Client: Which surface does this minibinder cover on the target, a nuclear transport factor 2 family protein from Labrys?

Target: MSHATANKAILENAYRRWNETRGDSVEELLDICAEEILWGSLAGGVKPLAFTAKAVGKSDVRNYFEGLLAAWSMNYYNVDYFVAEDDRVVVVGSTKWTNKQTGKACETPKTDIWRFRDGRAIEFFEYYDTAQILDAAKP

Starting binder: MTDEERAEEYEEIFAALRNNLAPLSSQVNDGKFTDEGRAELTAMVRQIIRYMKEFREGQKKGDLDKMAEQLKKMAKGAKELEKAIKELRL

Predicted structure:
Amino acid sequence: MSHATANKAILENAYRRWNETRGDSVEELLDICAEEILWGSLAGGVKPLAFTAKAVGKSDVRNYFEGLLAAWSMNYYNVDYFVAEDDRVVVVGSTKWTNKQTGKACETPKTDIWRFRDGRAIEFFEYYDTAQILDAAKP
Amino acid sequence: MTDEERAEEYEEIFAALRNNLAPLSSQVNDGKFTDEGRAELTAMVRQIIRYMKEFREGQKKGDLDKMAEQLKKMAKGAKELEKAIKELRL
């Protein structure tokens, strides 16, 4: 099995679990991460999405998930397909989240880019429609 | 200056140091090194991340001295990492 194929299989399982558990599989995602992981999000920490600030290391990634789940409930996470080449896996799909405070939902296309070394994720960046997320966070 | 104002200042410095670390860590990921060199650089990155973790522990306890100490270690560690990247790059 190639490294790209193995890395893809790791993420296929993780994303299935993420959707099935509606966001309760954080520890499984953290177990994929190397201690030195670089974790980025397109919103970049703009308020009220402070948890999306650049993260360095697993502790920061844990804080990201804590902030996410404190403010949002997952309605679904759908994966359309994976593209794996060399040390990267791209995950393309869509997701819907409801803001717990406003009751508003955001449904957005999603692209996640993962980079692996030695079977662990060393880089992650997520792309999505930040306008829809920000609108849903506003009363 | 109140303790809360000092803690906020330290959080701003922390964010700046983390932002400076991220591109250095990216250079370790992207650069050409021997296996031994990359392992050394990765260990240096992990050590700085341990300082970041200690900063957060100080923050939870309201321990301003611990927060300040870890900021100094993060800054020194980043400077040493930058030098090591230049020395070990193939």

Consultant: Its first two helices lie across target strands and loops, covering hydrophobic L38, V56 and I122 amid charged residues such as E36, K54, D60 and R115. All structures and effects here come from comparing computed models, not from measurement.

Client: What does N19K together with L21E, written N19->K + L21->E, do to the binder?

Consultant: N19 grazes target K54, and L21 rests against target V56. Predicted affinity falls sharply, and no reliable pose emerges. A carboxylate may sit poorly against valine, but the substitutions are not separated.

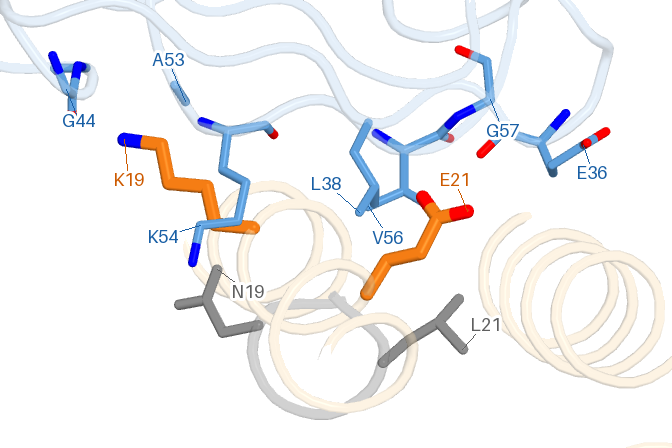
N19->K + L21->E laid onto the earlier pose near target K54 and V56, with old side chains gray, new ones orange and target residues blue. Only one of the repeated predictions is pictured each time, with dashes for its possible hydrogen bonds; the text counts only contacts that most of the models share.

Client: And D30->F + I49->T?

Consultant: D30 forms a salt bridge with target R115, while I49 lies against target E36, V56 and G57. This variant comes out far behind in the prediction. F30 touches R115 and E123 but cannot pair charges, and the smaller T49 loses E36. Either loss could matter.

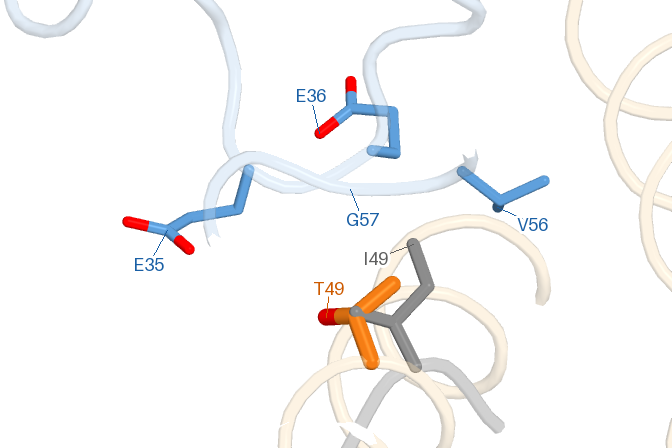
I49->T beside target E36, V56 and G57.

Client: What about I49->R alone, at that same contact?

Consultant: It is predicted to destabilize the complex greatly, leaving the placement uncertain. Despite acidic target E36 nearby, the spot probably suits a compact hydrophobic side chain.

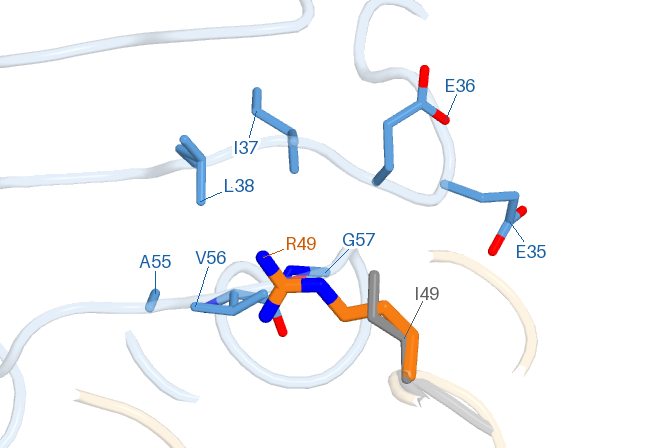
I49->R laid onto the earlier pose near target E36, V56 and G57.

Client: How does N19->D + G77->A fare?

Consultant: N19 only brushes target K54, and G77, in helix 3, has no lasting target contact. The prediction is essentially unchanged. D19 and A77 remain peripheral, and although binder R18 loses its salt bridge to target D60, no cost is apparent. The start remains the running best.

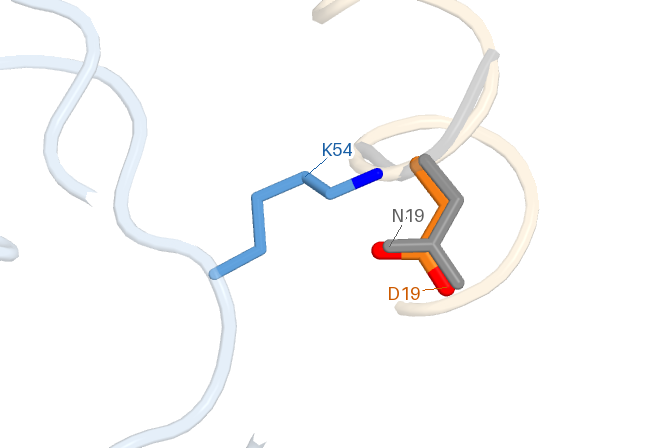
N19->D beside target K54.

Client: What happens with R18->V?

Consultant: Besides pairing with target D60, R18 hydrogen-bonds to the target's K54 backbone and leans on V56. Predicted affinity falls steeply, with no dependable pose. Valine presumably lacks both the reach and the hydrogen-bond donor needed here.

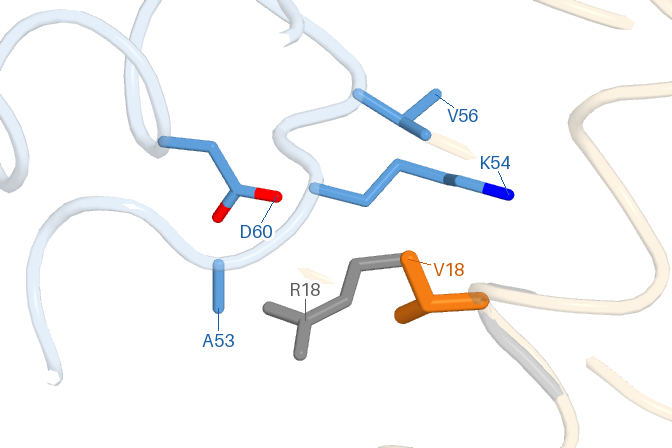
R18->V laid onto the earlier pose near target K54, V56 and D60.

Client: And N29->M + M52->Q?

Consultant: N29 makes backbone hydrogen bonds with target R115 and R117, touches I122 and hydrogen-bonds to E123. M52 skims target V56 and D60. The pair comes out behind in the prediction. Q52 gains a hydrogen bond to the V56 backbone and M29 reaches L38, but the bonds to R115 and E123 disappear, which may outweigh those gains.

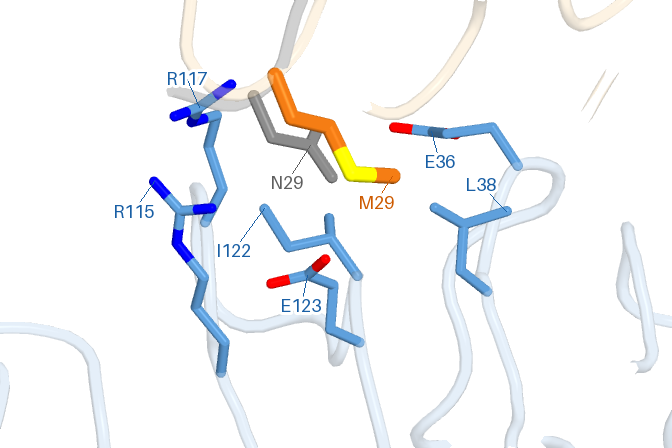
N29->M among target L38, R115, R117, I122 and E123.

Client: What does A22->W do?

Consultant: A22 touches only target K54. Predicted affinity rises, making this variant the running best. W22 spreads across target L38, W39, G40 and K54, so its broad ring likely buries surface that alanine leaves open.

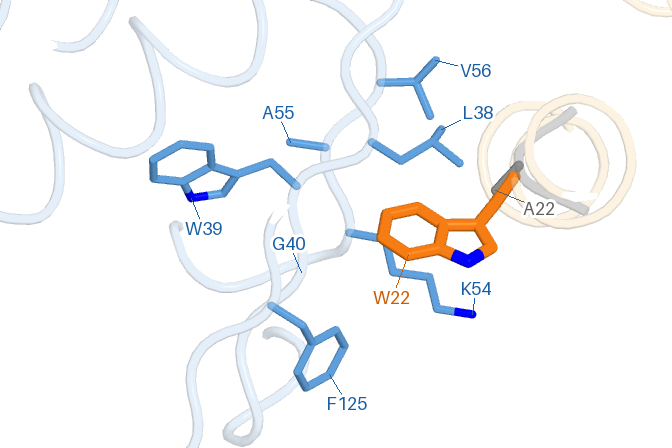
A22->W beside target L38, W39, G40 and K54.

Client: With W22 in place, how about N29->S?

Consultant: N29 still engages target R115, R117, I122 and E123. The substitution is predicted to destabilize the complex. Serine keeps the backbone bonds but loses I122 and E123, suggesting that asparagine's longer amide side chain itself contributes.

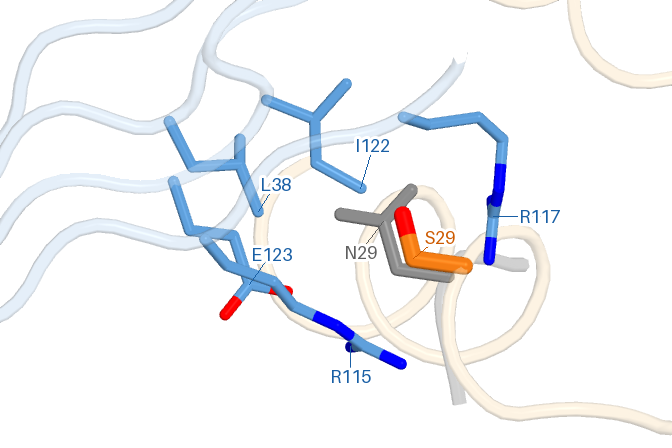
N29->S near target R115, R117, I122 and E123.

Client: And R18->D + R46->Y?

Consultant: R18 contacts target K54, V56 and D60, while R46 lies against target E35 and forms a salt bridge with E36. The variant lands far behind in the prediction. The binder shifts, D18 pairs with K54, and Y46 touches E36 and V56. Binder L21 and S25 lose their hold on V56 and L38, so the new salt bridge seems poor compensation.

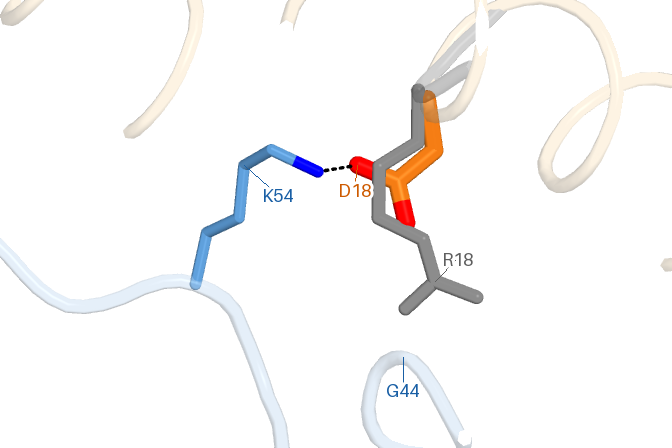
R18->D near target K54, with the old binder laid onto the new pose.

Client: What about L21->H + N29->I?

Consultant: L21 sits on target V56, and N29 bonds to target R115, R117 and E123. Predicted affinity falls. H21 keeps V56 and I29 touches L38 and I122, but the R115 and E123 bonds go. Losing the E123 bond is common to the position 29 variants so far, though histidine may share the blame.

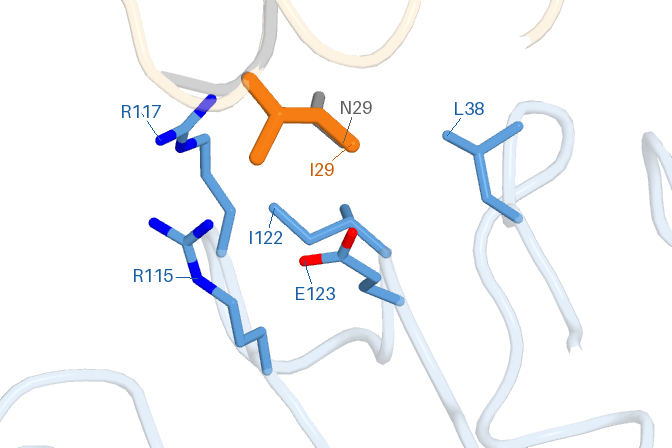
N29->I among target L38, R115, R117, I122 and E123.

Client: How does L17->A + P23->D compare?

Consultant: Neither L17 nor P23 touches the target consistently. The pair is predicted to stabilize the complex and joins W22 in the running best. A17 stays out of contact, D23 just grazes target K54, and W22 now reaches target F125. Removing proline may let helix 1 settle better, but neither substitution can be credited alone.

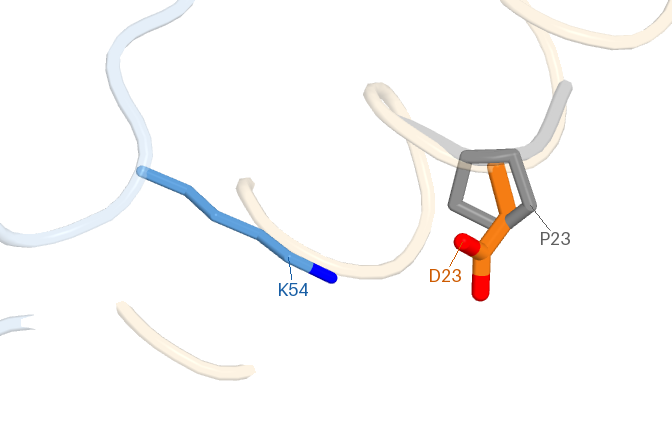
P23->D beside target K54.

Client: And R18->D + R38->M?

Consultant: R18 holds the target's K54 backbone and V56, and binder R38 lies against target R117 despite their like charges. Predicted affinity falls a long way. M38 makes no lasting contact, D18 pairs with K54, and the binder shifts, taking W22 off target W39 and G40. Both variants with D18 move, hinting that aspartate pulls helix 1 out of position.

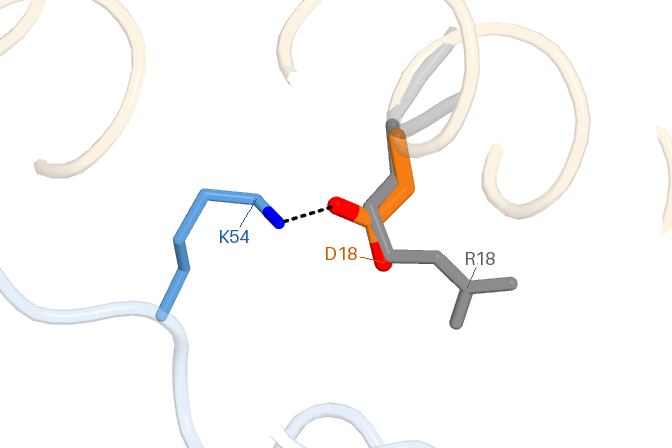
R18->D near target K54, with the old binder laid onto the new pose.

Client: What does N19->D do by itself?

Consultant: N19 still only brushes target K54. The prediction stays about level, and the running best stands. D19 has no steady contact, the pose shifts, and binder R18 loses its bond to the K54 backbone. The contacts do not explain why that costs so little.

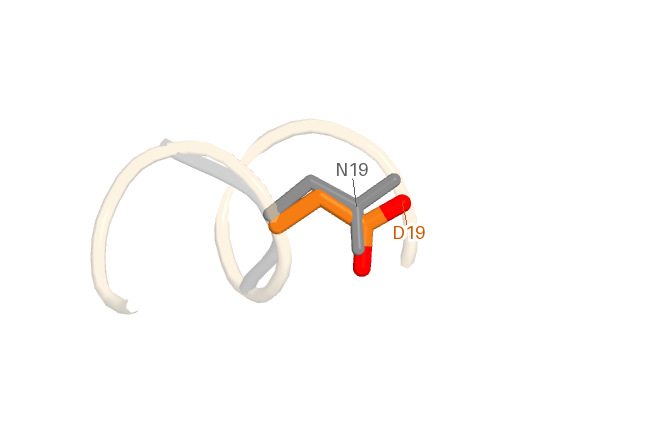
N19->D with the old binder laid onto the new pose and no target residue close enough to draw.

Client: How about W22->Y + R38->W?

Consultant: W22 covers target L38, W39, G40, K54, V56 and F125, while binder R38 meets target R117. This variant comes out behind in the prediction. It adopts a different pose, with Y22 at target E85 and R88, and W38 at target L42 and T130. That says little about tyrosine's fit in the original spot.

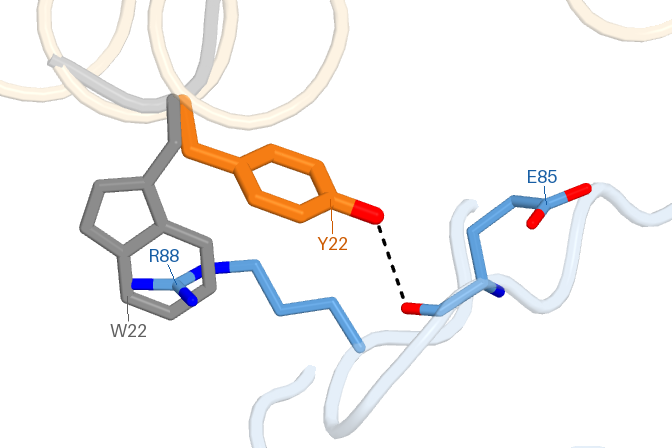
W22->Y near target E85 and R88, with the old binder laid onto the new pose.

Client: And W22->E, on that same patch?

Consultant: It is predicted to destabilize the complex. E22 forms a salt bridge with target K54 and keeps L38 and V56, but gives up W39, G40 and F125. Broad coverage appears to be worth more here than a charge pair.

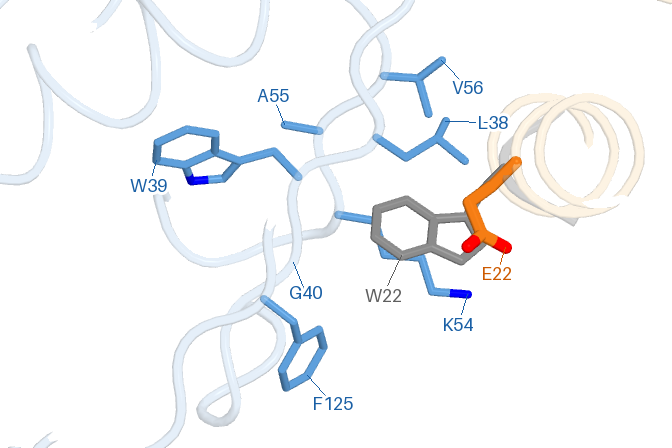
W22->E near target L38, W39, G40, K54, V56 and F125.

Client: What about R18->K + R46->K?

Consultant: R18 engages the target's K54 backbone and V56, and R46 meets target E35 and E36. Predicted affinity holds about steady, so the running best is retained. K18 keeps those contacts and pairs with target D60, while K46 stays against E35 and E36 without the salt bridge. Lysine plausibly preserves enough length and positive charge at both positions.

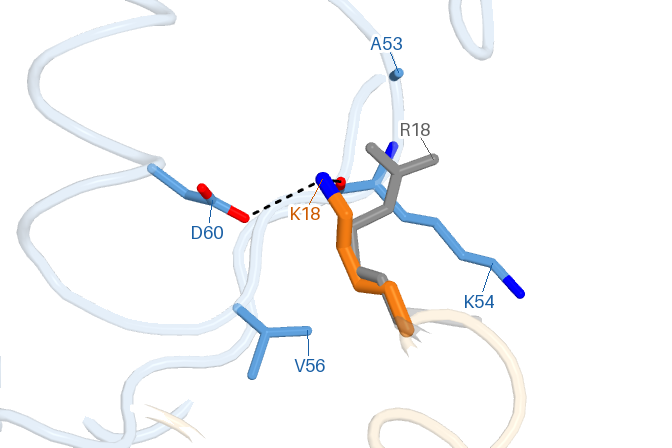
R18->K beside target K54, V56 and D60.

Client: Which design is best overall?

Consultant: The one carrying L17->A + A22->W + P23->D. It comes out far ahead of the start in the prediction, with a confidently modelled interface.

Final binder: MTDEERAEEYEEIFAAARNNLWDLSSQVNDGKFTDEGRAELTAMVRQIIRYMKEFREGQKKGDLDKMAEQLKKMAKGAKELEKAIKELRL

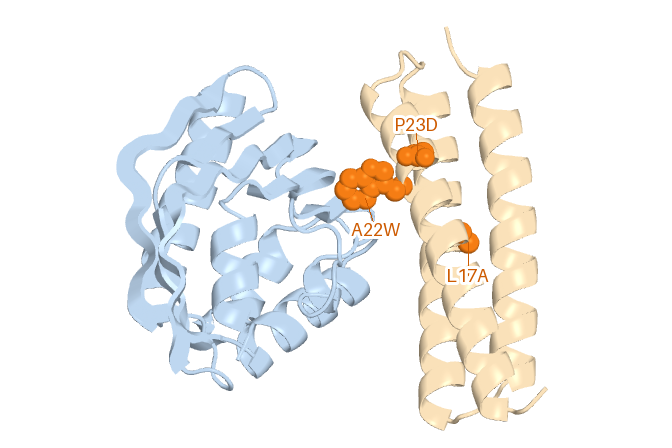
The final complex, with the target pale blue, the binder pale orange and side chains that differ from the start as orange spheres.

Client: So what does this target want from a binder?

Consultant: The predictions favor tryptophan at binder position 22, spanning the target patch around L38, W39, G40 and F125. They favor a long, positive side chain at 18, reaching the target's K54 backbone, and asparagine at 29, bonding to target E123. Isoleucine at 49 and, less certainly, leucine at 21 supply hydrophobic cover for target V56.

The best model also keeps D30 against target R115 and a positive residue at 46 against target E36, though neither is varied alone. A17 and D23 are favored as a pair, and position 19 tolerates aspartate.

The predictions argue against short side chains at 18, arginine at 49, replacing N29 with serine or a hydrophobic residue, and trading the ring at 22 for a salt bridge to target K54.